The target is the cyclic diguanosine monophosphate-binding protein from Gammaproteobacteria bacterium.

Target sequence: MNSSNDTPERRRFTRVPFAARVILSNNTGIWHGDLMDISLRGLLMSRPKNWDGIINSECRVEISLERGGPSINVNGQIAHADEQMFGLRFEQIDVQSATHLRKLIALNLGDEYLLERELAELIKAHLTT

Starting minibinder sequence: QSLKEEIKQQYKYVMKNKKSKKHKKIVKKVVKKTEKKIKKVDKKEKKKLNMLLLYMYALLVPN

In silico complex, binder last:
């Protein structure tokens, strides 16, 4: 646990709790889990109970926002894992999924100014590296 | 190097024109052109530039 992440307003990027079905896939299989929270940079999901694969550098995640509705599709890496949860960092997303992600966070956060400032911070960080 | 600098200049341009009636159109045009260029770079750089581009696009008001 890092002390900088313990303050309510000083988390680096806002995570919104959101319940959704998640399909995780890679070259060895397809698994199902439940979304716990999501941000502009990544997500936290339940570890699939039948997971016996190898955590690899690339995976795909499909988040079903509602029954019969749109999905968010993301390629990323599992950044950490324990017995209960997978944390995934986004590495590639298309424009349509990014639009859905932004809308999801904005609606659940209720603070467009904070969201815009987080986006600007992410842009600035990528420009300096 | 030149593509990253080009993206940086486009970001500054877009932010300078944020209040323009043409803002959304400008951003969409910039994103589309830049996406095509990103497809031509190596895989490691492609990932970094893709997220940068999509964060820039997401700065648009929701639509």
């Amino acid at each position: 646990m890092n002390s900088s992440n313990d303050t309510p307003e000083r988390r680096r990027f806002t995570r919104v709790p959101f319940a959704a079905r998640v399909i995780l896939s890679n070259n060895t299989g397809i698994w199902h889990g439940d979304l716990m929270d999501i941000s502009l940079r990544g997500l936290l999901m339940s570890r699939p109970k039948n997971w016996d694969g190898i955590i690899n550098s690339e995976c795909r995640v499909e988040i079903s926002l509602e029954r019969g509705g749109p999905s968010i599709n993301v390629n990323g890496q599992i950044a950490h894992a324990d017995e209960q949860m997978f944390g995934l960092r986004f590495e590639q997303i298309d424009v349509q999924s990014a639009t859905h992600l932004r809308k999801l966070i904005a609606l659940n956060l209720g603070d467009e100014y904070l969201l815009e400032r987080e986006l600007a911070e992410l842009i600035k960080a990528h420009l300096t590296t | 190097q030149s593509l990253k600098e080009e993206i940086k200049q486009q970001y500054k341009y877009v932010m300078k024109n944020k209040k323009s009636k043409k803002h959304k159109k400008i951003v969409k045009k910039v994103v589309k052109k830049t996406e095509k260029k990103i497809k031509k770079v190596d895989k490691k750089e492609k990932k970094k530039l893709n997220m940068l581009l999509l964060y820039m696009y997401a700065l648009l008001v929701p639509n």

All structures and binding outcomes here are computed predictions, not measurements.

## Mutant 1

Per the model, K4→H, E35→Q, M56→Y and V61→Q move binding downward from the starting design. Neither binder is placed reliably on the target, so contacts cannot explain the drop. The starting design remains the current lead.

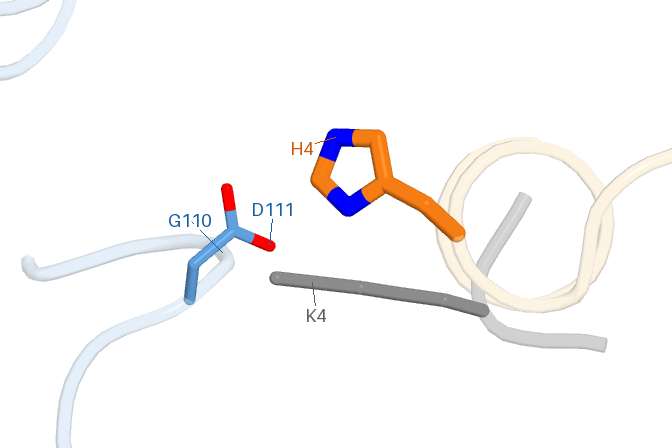
K4→H near target G110 and D111, with the old binder overlaid on the new pose (old side chain gray, new orange, target residues blue). Dashes in these pictures mark polar contacts in a single prediction; the discussion ignores those that don't recur across predictions.

## Mutant 2

The L54→A mutant looks like a better binder in the prediction. It now has a defined pose, with A54 in helix 3 against target I93, D94 and V95. A smaller side chain plausibly lets the helix settle closer. This becomes the current lead.

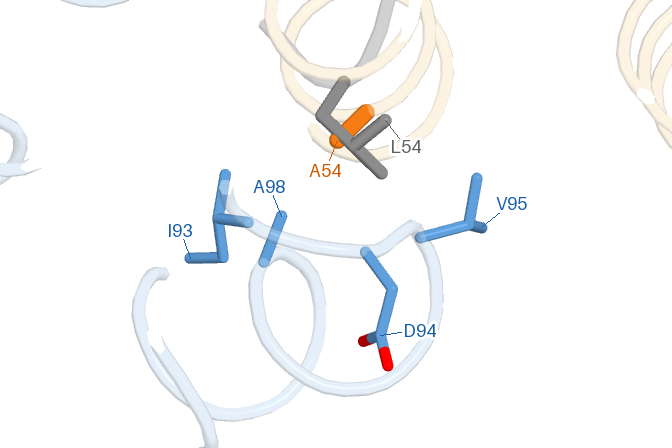
L54→A beside target I93, D94, V95 and A98.

## Mutant 3

For L59→Y, the takeaway is that predicted binding improves. This helix 3 tyrosine keeps leucine's contacts with target E116, L119, A120 and I123, and its backbone gains a hydrogen bond to target R102. A longer side chain with a polar tip may suit this hydrophobic patch with its acidic edge. The swap is kept.

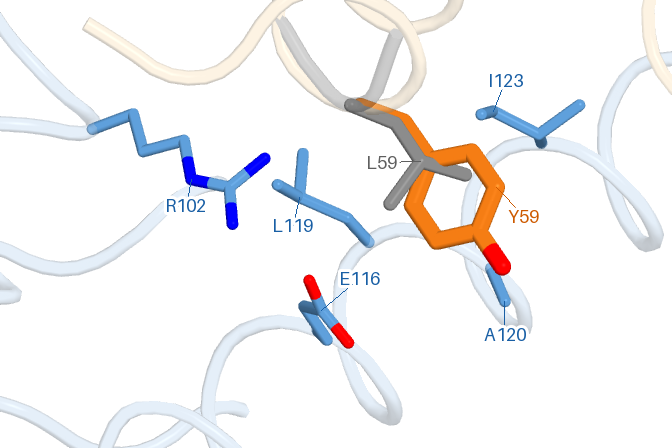
L59→Y with target R102, E116, L119, A120 and I123.

## Mutant 4

Binding-wise, K4→D is predicted to be impaired. The helix 1 lysine rests on target L127 and hydrogen-bonds to the backbone of target H126 and T129. Aspartate holds no lasting contact, probably because it is short and cannot donate those bonds. K4 stays.

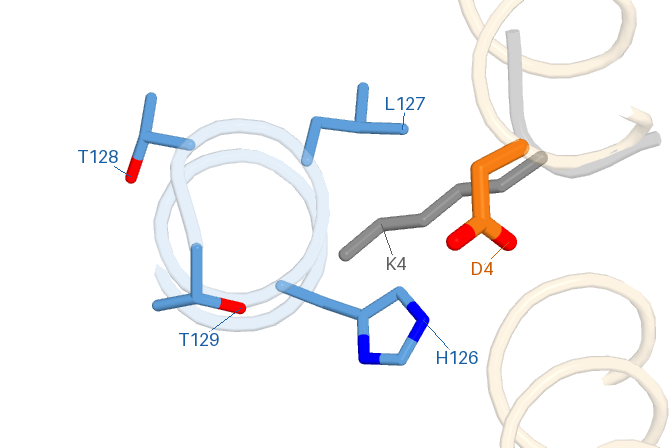
K4→D near target H126, L127, T128 and T129.

## Mutant 5

With N50→W, L52→I, A54→F and Y59→Q, affinity is estimated to be far below the current lead's. No reliable pose survives these helix 3 swaps, which touch A54, Y59 and L52's seat on target I123, H126 and L127. Crowding at position 54 would fit mutant 2, but is not isolated here.

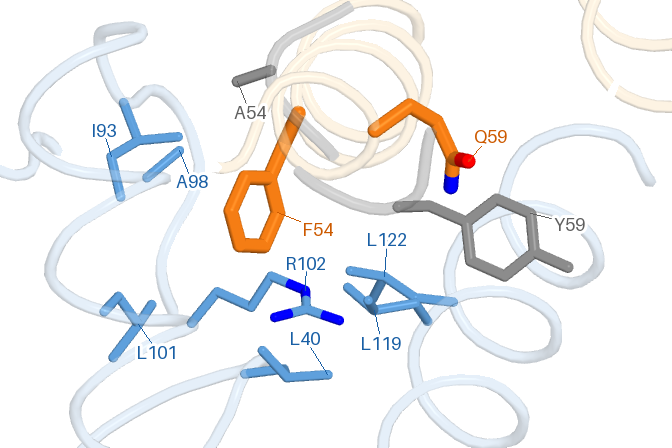
A54→F and Y59→Q amid target I93, A98, R102 and L119.

## Mutant 6

The binder with Y57→L and Y59→L is predicted to underperform the current lead badly. It gives up the helix 3 rings lying against target V95 and the patch from E116 to I123, and its placement becomes uncertain. Undoing mutant 3 probably contributes, while Y57's share is unknown.

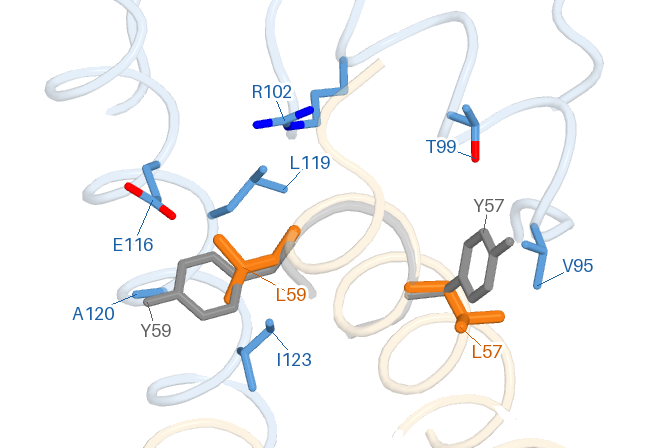
Y57→L and Y59→L with target V95, E116, L119 and I123.

## Mutant 7

After K8→F, K48→N and A58→L, modelled binding moves sharply upward, and all three swaps enter the current lead. In helix 3, K48 only grazes target H126, whereas N48 hydrogen-bonds to its side chain and backbone and touches target T129. L58 extends alanine's packing on target A98 to R102 and L119, apparently filling spare room. In helix 1, F8 lies on target L127 as lysine does.

Elsewhere, binder K43 gains a salt bridge to target E58, and binder M51 meets target I93 as A54 leaves it. N48 and L58 are the likeliest contributors, though neither is tested alone.

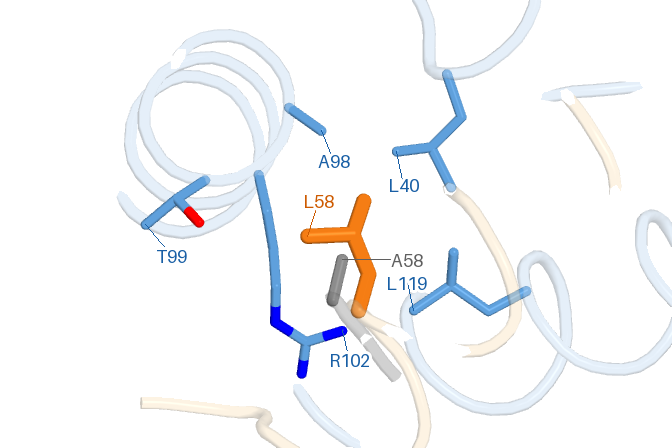
A58→L among target L40, A98, R102 and L119.

## Mutant 8

The mutant with Y55→F, Y57→L, L58→F and Y59→L looks like a much worse binder to the model, which finds no dependable pose. In the current lead, helix 3's Y55 nestles among target L40, L119, L122 and H126 and hydrogen-bonds to the L40 backbone. Phenylalanine lacks the hydroxyl for that bond, but the pair repeated from mutant 6 could explain the loss by itself.

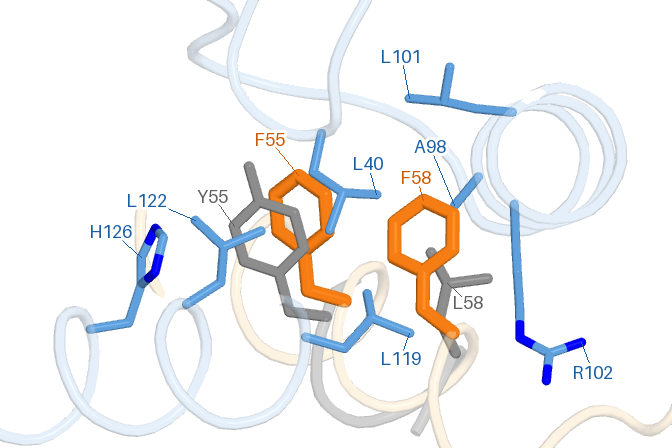
L58→F and Y55→F with target L40, A98, L119, L122 and H126.

## Mutant 9

The prediction for K4→I, K43→R and L58→Y is that binding deteriorates severely. The pose is unresolved. Isoleucine cannot make K4's bond to the target T129 backbone, and tyrosine may overfill L58's space between target A98, R102 and L119. Arginine at least preserves the charge facing target E58.

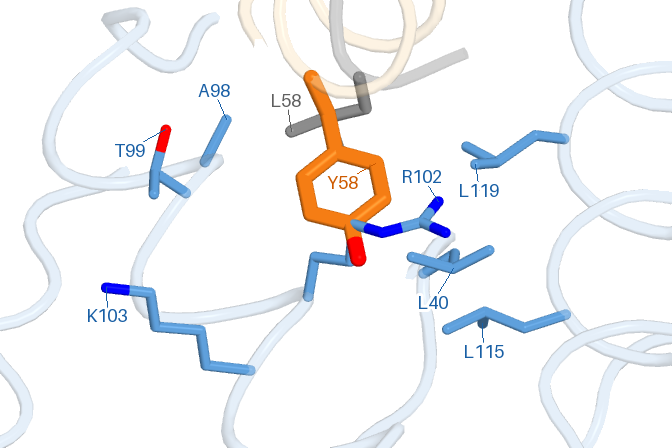
L58→Y overlaid on the earlier design's pose, near target A98, R102 and L119.

## Mutant 10

K18→R leaves predicted binding impaired, so the swap is dropped. Neither side chain at this binder loop position makes a stable target contact, and the interface offers no explanation.

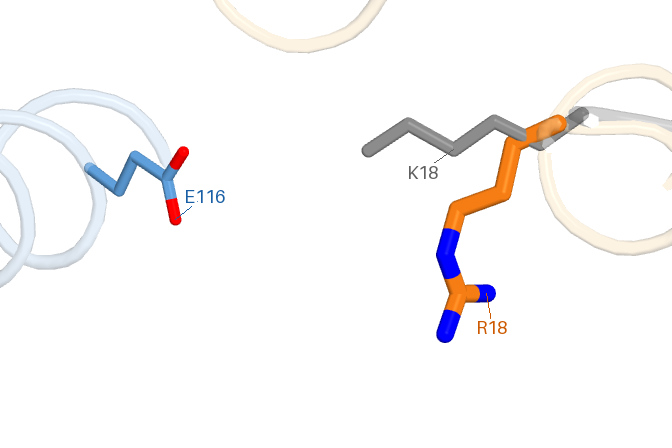
K18→R with target E116.

## Mutant 11

With E35→Q and K44→E, estimated affinity is higher than the current lead's, and both swaps carry forward. Helix 2's E35 only brushes target V95, and Q35 has no persistent contact. Nor does either residue at position 44 in helix 3, so contacts do not account for the gain.

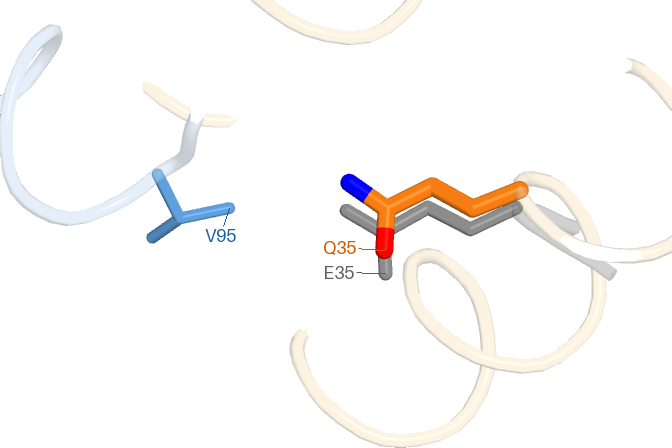
E35→Q near target V95.

## Mutant 12

The binder with K4→I, Y57→I and L58→Y is expected to trail the current lead by a wide margin. It cannot be placed with confidence. Y57's ring on target V95 is removed, but the swaps shared with mutant 9 again suggest a lost hydrogen bond at position 4 or excess bulk at 58.

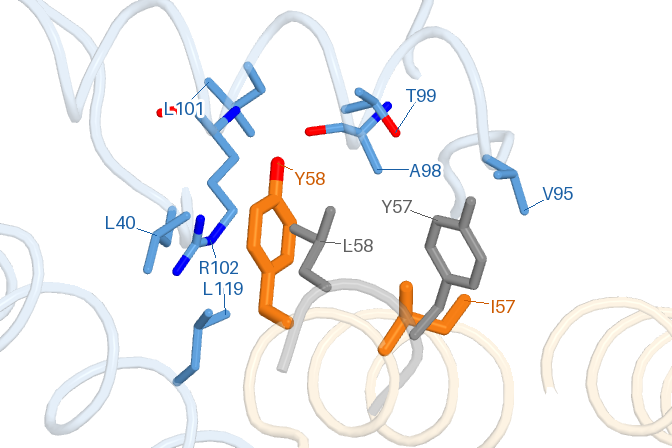
L58→Y and Y57→I overlaid on the earlier design's pose, near target V95, A98, R102 and L119.

## Mutant 13

Per the model, F8→K moves binding neither up nor down appreciably. Both residues lie against target L127, which binder M56 now also reaches. Lysine's hydrocarbon stem seems sufficient, suggesting that F8 adds little to mutant 7. The current lead is unchanged.

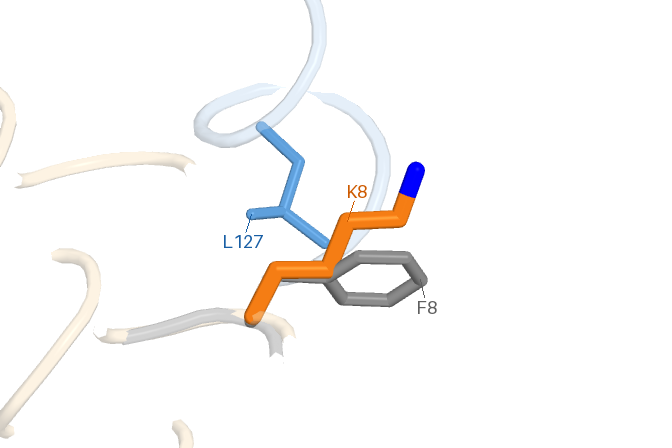
F8→K beside target L127.

## Mutant 14

The N48→E, Y59→L mutant looks like a far worse binder in the prediction, with no settled pose. Glutamate lacks the amide donor that N48 offers target H126, and leucine undoes the earlier gain beside target L119 and I123. Either or both could be responsible.

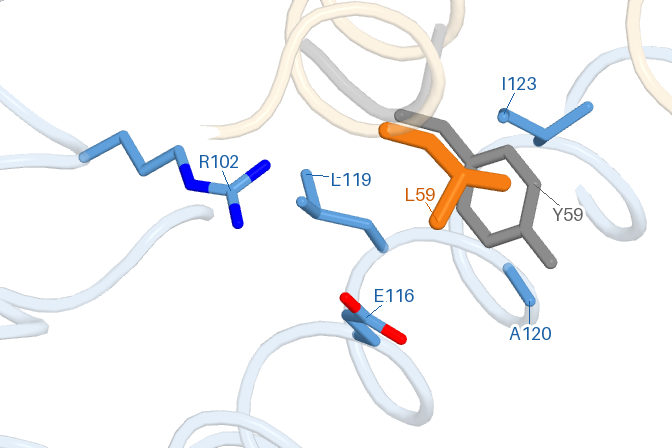
Y59→L with target R102, E116, L119, A120 and I123.

## Mutant 15

For F8→K, K18→R, T34→N and N50→S, computed binding improves, making this the current lead. K8 keeps the contact with target L127, and helix 3's S50 keeps that with target Q92. R18 and helix 2's N34 have no steady partner.

Binder N48 adds a backbone hydrogen bond to target H126 while leaving T129, and binder Y59 regains target A120. Less favorably, binder E44 now sits near the like-charged target E58. A subtle reseating may underlie the gain, but no single swap can be credited, and K18→R alone is unfavorable in mutant 10.

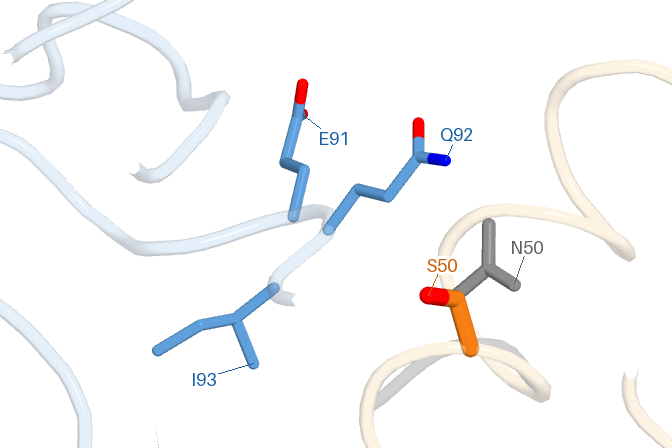
N50→S beside target E91, Q92 and I93.

## Mutant 16

Binding is heavily impaired in the model by I7→V, N48→K, M51→F and L58→F. No trustworthy pose remains. Helix 1's I7 has no regular target contact, but helix 3's M51 fits against target F90 through I93 and H126, where a rigid ring may not. Losing N48's amide and enlarging L58 are equally plausible causes.

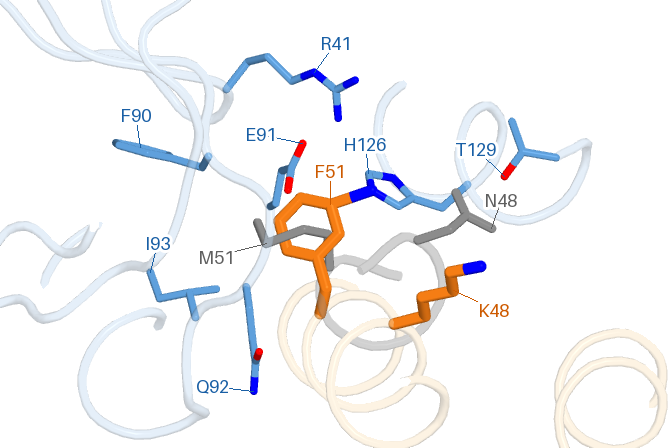
M51→F and N48→K with target F90, E91, Q92, I93 and H126.

## Mutant 17

With K8→R, N48→S, Y55→K and P62→E, affinity is estimated to be far lower than the current lead's. The pose is again uncertain. Lysine puts a charge in Y55's largely leucine-lined site, and serine may be too short to reproduce N48's bonds to target H126. Replacing loop residue P62 could also disturb its backbone bond to target R102. These effects cannot be separated.

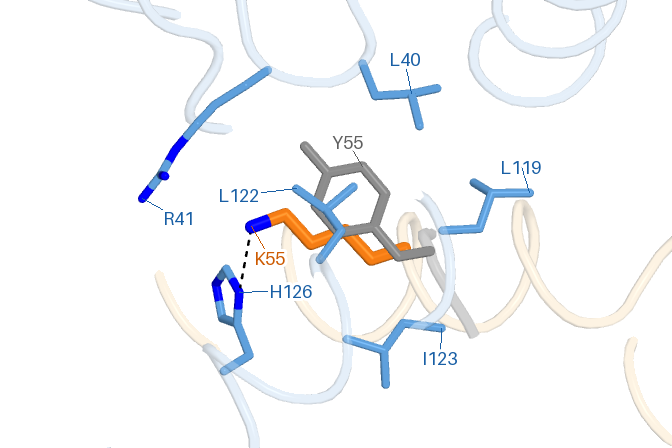
Y55→K among target L40, L119, L122 and H126.

## Mutant 18

The binder with E6→S, L52→A and Y59→L falls far short of the current lead in predicted binding, though it keeps a pose. Position 6 in helix 1 stays off the interface. A52 retains target L127 but loses I123 and H126, while L59 loses target A120. Binder N48 also loses its backbone-mediated bonds with target H126. A new salt bridge from binder R18 to target E116 apparently cannot offset the thinner packing.

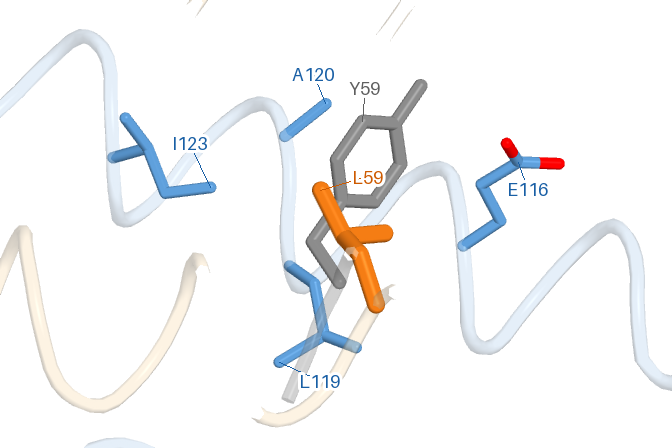
Y59→L beside target E116, L119, A120 and I123.

## Mutant 19

After L52→A, Y57→F, L58→M and Y59→K, modelled binding stays about level, and the current lead stands. A52 again touches only target L127, but F57 still covers target V95. M58 keeps leucine's contacts and adds a backbone hydrogen bond to target R102. K59 lies along target L119, A120 and I123 and forms a salt bridge with E116. Set against mutant 18, this suggests either that L52 is dispensable or that the new contacts compensate for it.

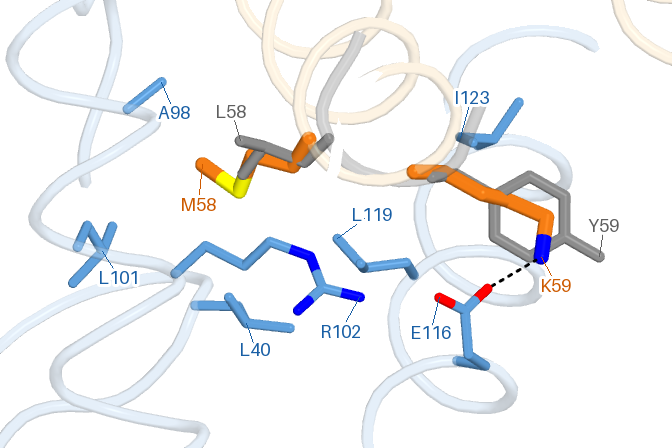
L58→M and Y59→K with target A98, R102, E116, L119 and I123.

## Best design and what the target favors

The best design is mutant 15, predicted to bind far better than the start and with a confidently modelled interface. It carries K18→R, T34→N, E35→Q, K44→E, K48→N, N50→S, L54→A, A58→L and L59→Y.

Final sequence: QSLKEEIKQQYKYVMKNRKSKKHKKIVKKVVKKNQKKIKKVDKEEKKNLSMLLAYMYLYLVPN

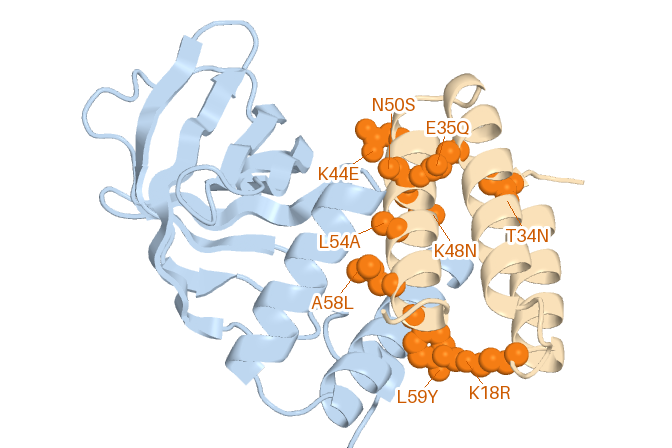
The final complex, with the target pale blue, the binder pale orange and side chains that differ from the start as orange spheres.

The predictions favor an interface carried by binder helix 3, with helix 1 covering target L127. Single swaps give the firmest guidance: small alanine over leucine at 54, tyrosine over leucine at 59, and lysine over aspartate at 4, where it reaches the target backbone. Position 8 accepts lysine or phenylalanine.

Combined swaps more tentatively favor asparagine at 48 for hydrogen bonding to target H126, leucine or methionine at 58 between target A98 and L119, and an aromatic ring at 57 over target V95. Lysine at 59 is a possible alternative that pairs with target E116. Binder M51 and Y55 are worth retaining for their broad packing and for Y55's bond to target L40, although neither is varied alone.

The predictions argue against bulk at binder position 54, aspartate at 4 and leucine at 59. Aromatic rings at 58 and replacements for N48 appear only alongside other swaps, but every mutant containing them has much weaker predicted binding.